User: A tryptophan sits among the charged side chains of a helix in my target, a methylated-DNA-[protein]-cysteine S-methyltransferase DNA binding domain-containing protein from Planctomycetia. What does a 65-residue minibinder need to fit around it?

Target: MTSTRAQGVAEVLWELKRASKIGTYTTIARRAGFSAGSKGRAMLTCMKTVRREWPHLQWWRAVSDDGKVDRASDHATLLVEGGYEVVDDEADEEKSIVTDFEEQVMNWEEEEEEEEEEEAEAAAKKS

Starting binder: PSPQQKFRREVRSYTNEELRDLLSMLQGAVAALPDSGASDAHRRELEWKIATIIAVLRRNAAAAQ

Backbone model:
């Protein structure tokens, strides 16, 4: 059961790496077919398995829904090494936040719309 | 569109290198599944994804001819 969710998340992390994007716990879990749960708890549990079983995947691309990470954590360090700007959160001294978070998050809905438009255009040419 | 149709659309945009990388990950996942009936639905889902990727790779190879 846990391997089913972990496998789904691993696939989503692979997609995020391909797109050079990050994902929120809620959207990653939804893409993988489950609910992240209250405060992302189901997703956090799943990530422990993902990090153990797929150590080569960029687990750090999964970020809480508010774009925040623990200040001075391994997660914050890996985000910076991955090319993201992470700054101290003025409202919470224990947190840092990814700058321009909304622009950095993958939007599968937009990607699907582009693919549908390309298919419709190709179909129109064929007719 | 069905989840299967969405997956086919997504993987059509991938390079052959990306397709082979994803294929290897999914094949490893199938090999790691417990040999039990409780895993049958999950195994079937992985296997159709694997079959889909192989079909796209074959189509790409044919187009290069």
């Amino acid at each position: 059961m846990t391997s089913t969710r972990a496998q789904g998340v691993a696939e989503v992390l692979w997609e995020l790496k391909r797109a050079s994007k990050i994902g929120t716990y809620t959207t990653i879990a939804r893409r993988a077919g489950f609910s992240a749960g209250s405060k992302g708890r189901a997703m956090l549990t799943c990530m422990k398995t993902v990090r153990r079983e797929w150590p080569h995947l960029q687990w750090w691309r999964a970020v809480s829904d508010d774009g925040k990470v623990d200040r001075a954590s391994d997660h914050a360090t890996l985000l910076v090494e991955g090319g993201y700007e992470v700054v101290d959160d003025e409202a919470d001294e224990e947190k840092s936040i990814v700058t321009d978070f909304e622009e950095q998050v993958m939007n599968w809905e937009e990607e699907e719309e582009e693919e549908e438009e390309e298919e419709a255009e190709a179909a129109a040419k064929k007719s | 569109p069905s989840p299967q149709q969405k997956f086919r659309r997504e993987v059509r945009s991938y390079t052959n290198e990306e397709l082979r990388d994803l294929l290897s990950m999914l094949q490893g996942a199938v090999a790691a599944l417990p040999d039990s009936g409780a895993s049958d639905a999950h195994r079937r889902e992985l296997e159709w994804k694997i079959a889909t990727i192989i079909a796209v790779l074959r189509r790409n190879a044919a187009a290069a001819q």

Model: All structures and binding effects here are computed predictions, not experimental measurements. That tryptophan, W14, meets binder Y14 from a loop and E18, D21, L22 and M25 from helix 2. Binder helix 1 reaches the target's glutamate-rich tail, and helix 3 lies by target T4, Q7 and E11. Each round is compared with the baseline, the best design so far.

User: What does the replacement A29M do in helix 2?

Model: It scores far above the start and becomes the baseline. Alanine only grazes target Q7, whereas methionine rests against Q7, E11 and W54 and makes a backbone hydrogen bond to Q7. Binder H42 also gains a hydrogen bond to Q7. The longer, flexible side chain probably fills space that alanine leaves empty.

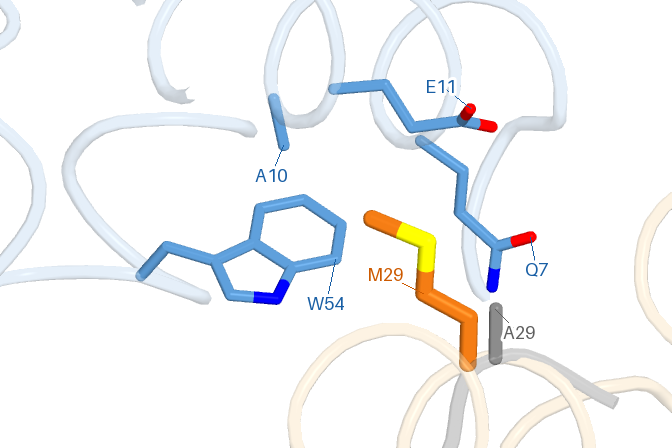
A29M beside target Q7, A10, E11 and W54, with the old side chain gray, the new one orange and target residues blue. In every panel, a dashed line is a polar contact in that particular model; a bond that most other predictions lack is treated as absent in the text.

User: What about E10M in helix 1 together with M25L?

Model: The calculation favors the pair, and both carry forward. Binder E10 forms a salt bridge with target R31 but sits near the like-charged E15; methionine lies against E15 without that repulsion. Binder L25 keeps methionine's contact with target W14 and gives up E11 and L57. Charge relief may help, though neither replacement is tested alone.

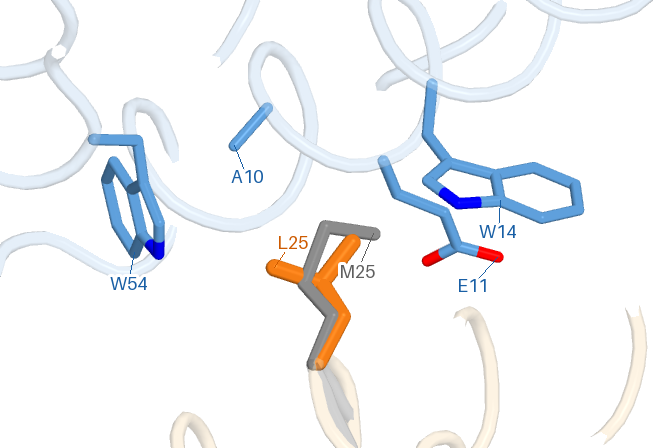
M25L near target A10, E11, W14 and W54, with the old binder laid onto the new pose.

User: And L25F with the loop replacement P34S?

Model: This variant is less likely to bind, by the model, so the baseline stays. Phenylalanine reaches beyond target W14 to A10, E11 and L57, while serine loses proline's contact with target M1. Binder M29 also loses its hydrogen bond to Q7, and binder E18 its packing against W14. The ring may displace its neighbors, but the loop change could also be responsible.

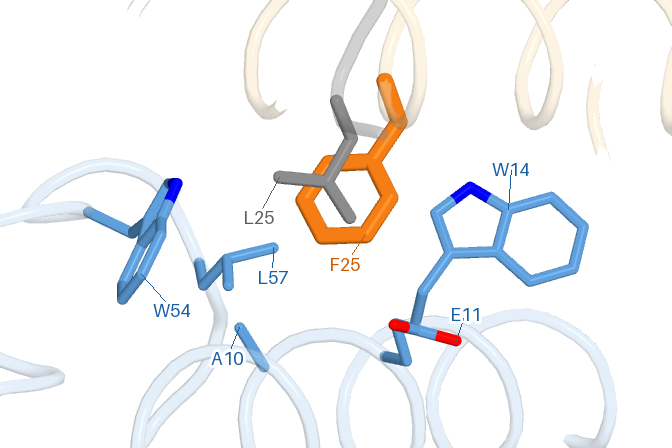
L25F with target A10, E11, W14, W54 and L57.

User: How does L26K fare in helix 2?

Model: It is predicted to destabilize the complex and is dropped. Leucine rests against target E11. Lysine forms a salt bridge there instead, but binder K49 loses both its bridge and its packing with E11. The lysines appear to compete for the same carboxylate.

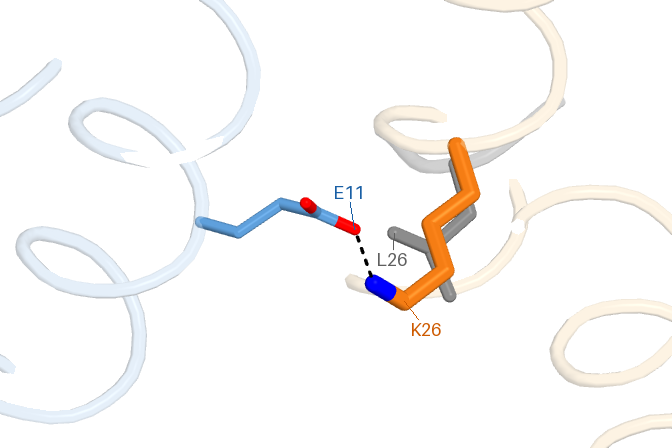
L26K with target E11.

User: Suppose a round combines S13R in helix 1 with S39V in a loop.

Model: Together they score above the baseline, and both are kept. Binder S13 hardly reaches target R18, whereas arginine forms salt bridges with target E111, E114, E115 and E118. Its long, positive side chain suits that acidic helix. Valine adds packing against target T4, where serine has no lasting contact. Either replacement, or both, could supply the gain.

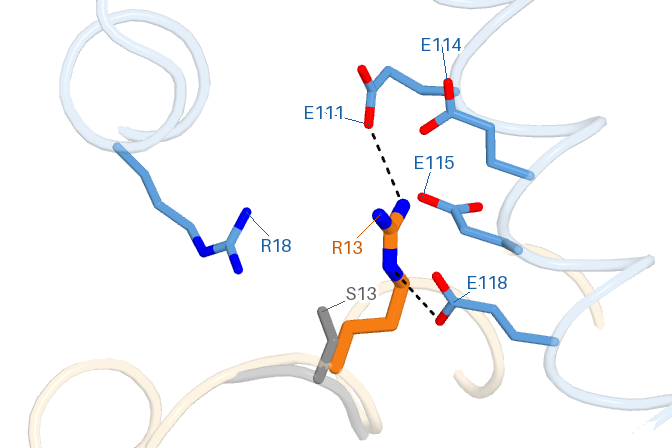
S13R with target R18, E111, E114, E115 and E118.

User: What comes of A32L in helix 2 and L46Y in helix 3?

Model: They score about level with the baseline and are not adopted. Binder L46 only brushes target Q7 and E11; tyrosine presses against both and hydrogen-bonds to E11 and the backbone of Q7 and G8. However, binder L32 lacks alanine's backbone hydrogen bond to target T2, and K49 loses its packing against E11. Gains and losses may cancel.

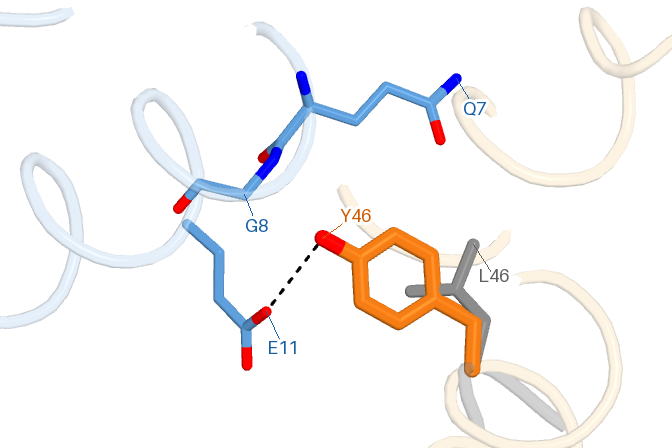
L46Y with target Q7, G8 and E11.

User: How about Y14H with L25V?

Model: The calculation strongly disfavors them, and neither is kept. Histidine still lies against target W14 and R18, as tyrosine does. The shorter valine loses W14 and only skims target W54 and H56, while binder R9 and M10 lose some packing along the acidic tail. Poorer coverage of W14 is a plausible cause, but the two effects cannot be separated.

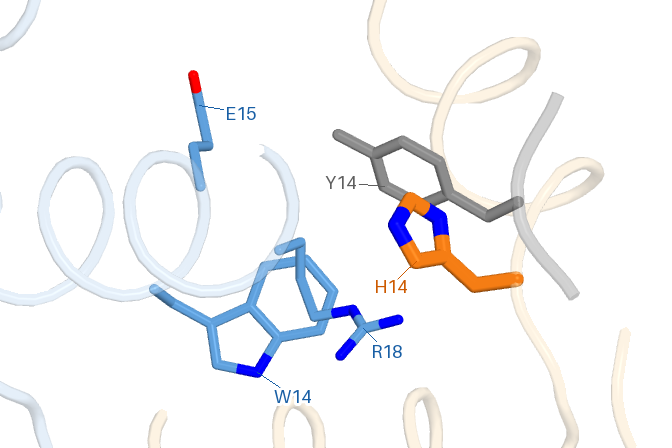
Y14H with target W14, E15 and R18.

User: What does the charge reversal E45K do in helix 3?

Model: Predicted stability is essentially unchanged, and the baseline stands. Neither side chain holds a contact with the target. Binder A32 loses its hydrogen bond to target T2, and binder R59 no longer sits near the like-charged target K126, with no evident net effect.

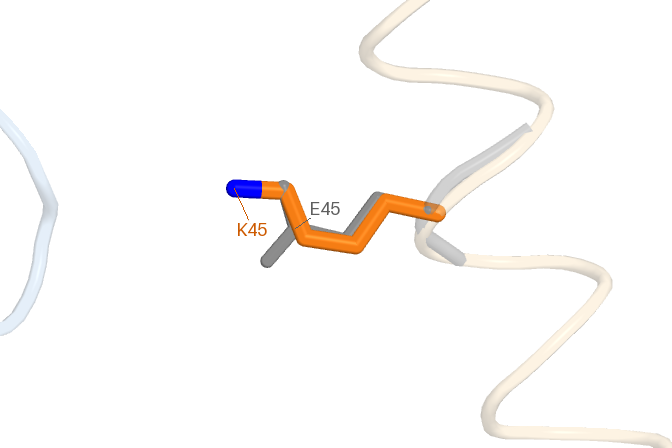
E45K, with no target residue close enough to draw.

User: And R13Q combined with H42N in helix 3?

Model: That pair scores below the baseline and is set aside. Neutral glutamine gives up arginine's salt bridges to the tail, and binder R9 loses target E116. Asparagine preserves histidine's hydrogen bond to target Q7 but not its packing against T4 and Q7. Losses at either patch could explain the decline.

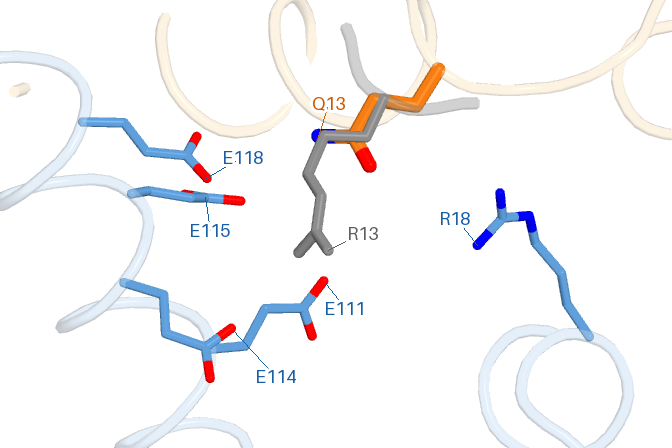
R13Q with target R18, E111, E114, E115 and E118.

User: What happens with E18R and L22P in helix 2?

Model: By the model, this variant is far less likely to bind, so it is dropped. In the baseline, both positions lie against target W14, and binder E18 forms a salt bridge with target R18. The variant cannot be placed reliably, so its contacts are unknown. Arginine might repel target R18, and proline, lacking a backbone amide hydrogen, might disrupt the helix.

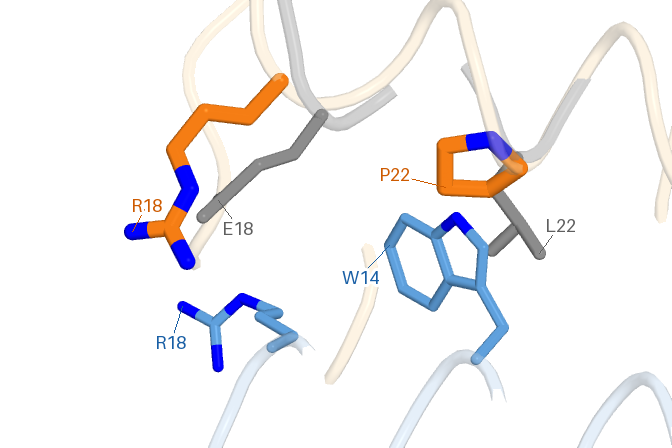
E18R and L22P near target W14 and R18, with the variant laid onto the earlier design's pose.

User: What about L22F alone?

Model: It is neither favored nor disfavored, and leucine stays. Phenylalanine keeps the contact with target W14 and adds E11. There seems to be room for a larger hydrophobic group here, without any reward for it.

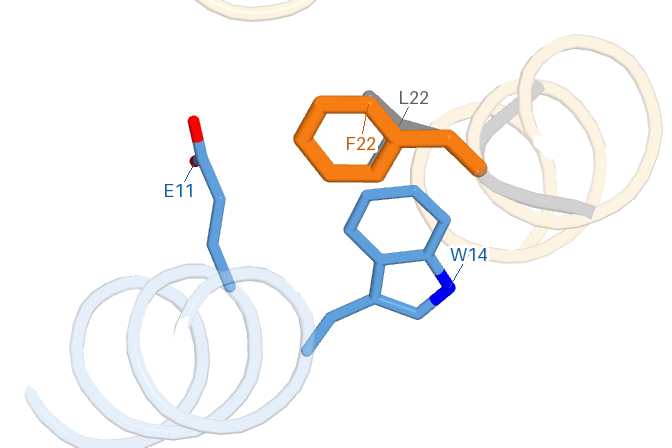
L22F with target E11 and W14.

User: And if R13K accompanies L22F?

Model: The result is about even with the baseline, which remains in place. Lysine keeps the salt bridges to target E111 and E115 but not E114 and E118, and phenylalanine again meets E11 and W14. Since L22F alone is neutral, lysine appears to substitute adequately. Positive charge may matter more here than each individual bridge.

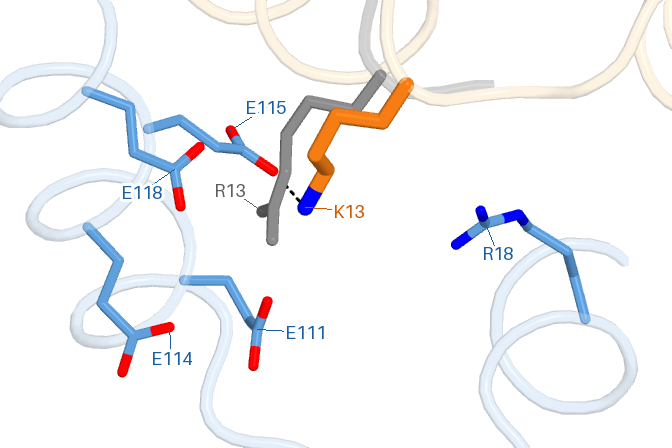
R13K with target R18, E111, E114, E115 and E118.

User: How does a round with P34L and H42L turn out?

Model: It is predicted to destabilize the complex greatly, and neither carries forward. Binder position 34 has no persistent target contact in this baseline or the variant. Binder L42 loses histidine's hydrogen bond to target Q7 and scarcely reaches T4 or Q7. Binder M29 also loses its bond to Q7, and K6 its salt bridge to target E112. Disruption around Q7 may be to blame, though removing proline could also reshape the loop.

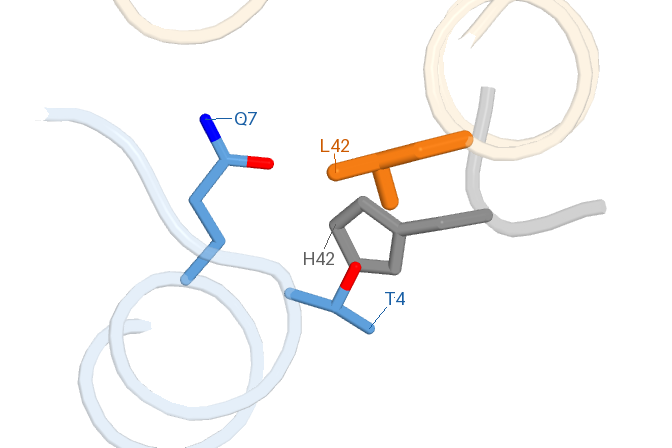
H42L with target T4 and Q7.

User: What does M10R do?

Model: It leaves the modelled likelihood of binding about the same, so methionine stays. Methionine lies against target E15 and E115. Arginine forms salt bridges with E112 and E115 but approaches the positive target R31, and binder R13 loses its bridge to E114. Those costs may offset the new attraction.

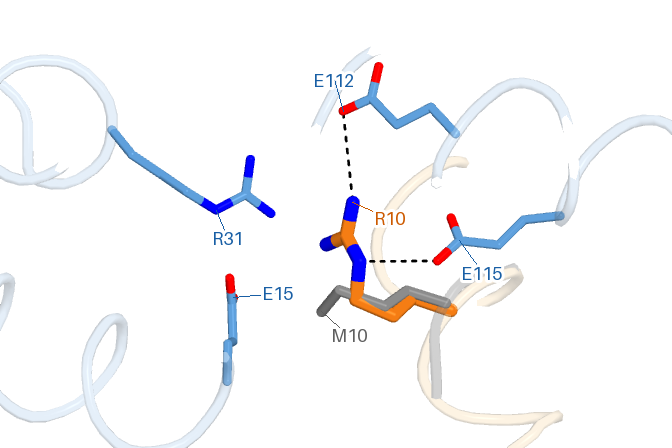
M10R with target E15, R31, E112 and E115.

User: And D40E with A51E, both in helix 3?

Model: The calculation has no real preference, and the baseline is retained. Neither position engages the target steadily before or after, which fits the lack of effect.

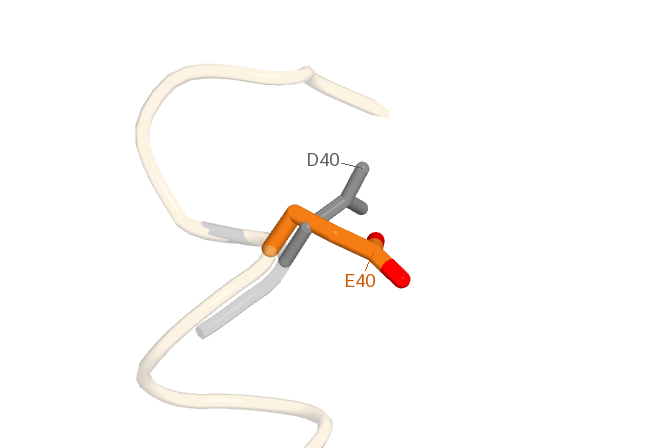
D40E, with no target residue near enough to show.

User: How does L46Q compare?

Model: It scores alongside the baseline and is not kept. Glutamine turns leucine's faint contact with target Q7 and E11 into a hydrogen bond to E11, while binder A32 loses its bond to target T2. As with tyrosine here, added hydrogen bonding comes with no net predicted gain.

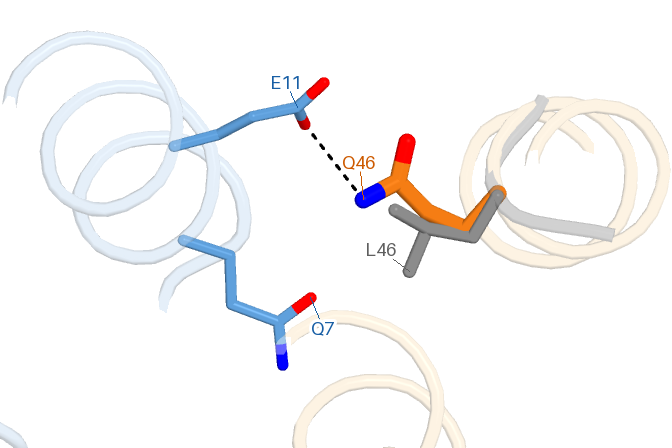
L46Q with target Q7 and E11.

User: Which design is best overall?

Model: The one carrying E10M, S13R, M25L, A29M and S39V. It scores far above the start, and its interface is predicted with confidence.

Final binder: PSPQQKFRRMVRRYTNEELRDLLSLLQGMVAALPDSGAVDAHRRELEWKIATIIAVLRRNAAAAQ

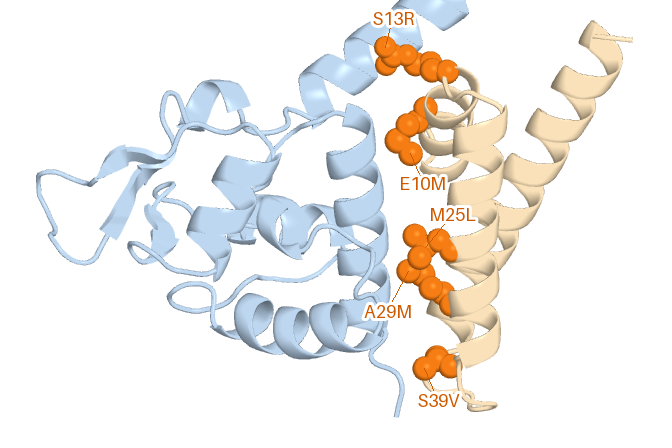
The whole final complex, with the target pale blue, the binder pale orange and side chains that differ from the start as orange spheres.

User: So what does this target want from a binder?

Model: The predictions favor a long hydrophobic side chain at binder position 29, against target Q7, A10 and W54; methionine there is the only gain traced to a single replacement. Around target W14, they favor binder Y14, leucine or phenylalanine at 22, and leucine at 25, with D21 hydrogen-bonding to the ring and E18 pairing with target R18. Binder H42 and V39 cover the patch at target T4 and Q7. The acidic tail suits arginine or lysine at binder position 13, alongside K6 and R9, while position 10 accepts methionine or arginine.

The calculations disfavor lysine at binder position 26, where leucine leaves K49 paired with target E11. On the less certain evidence of paired replacements, they also argue against proline in helix 2, positive charge at 18, histidine at 14, phenylalanine or valine at 25, and giving up H42, P34 or the charge at 13. Across the site, a new contact seems most useful when it leaves the neighboring ones intact.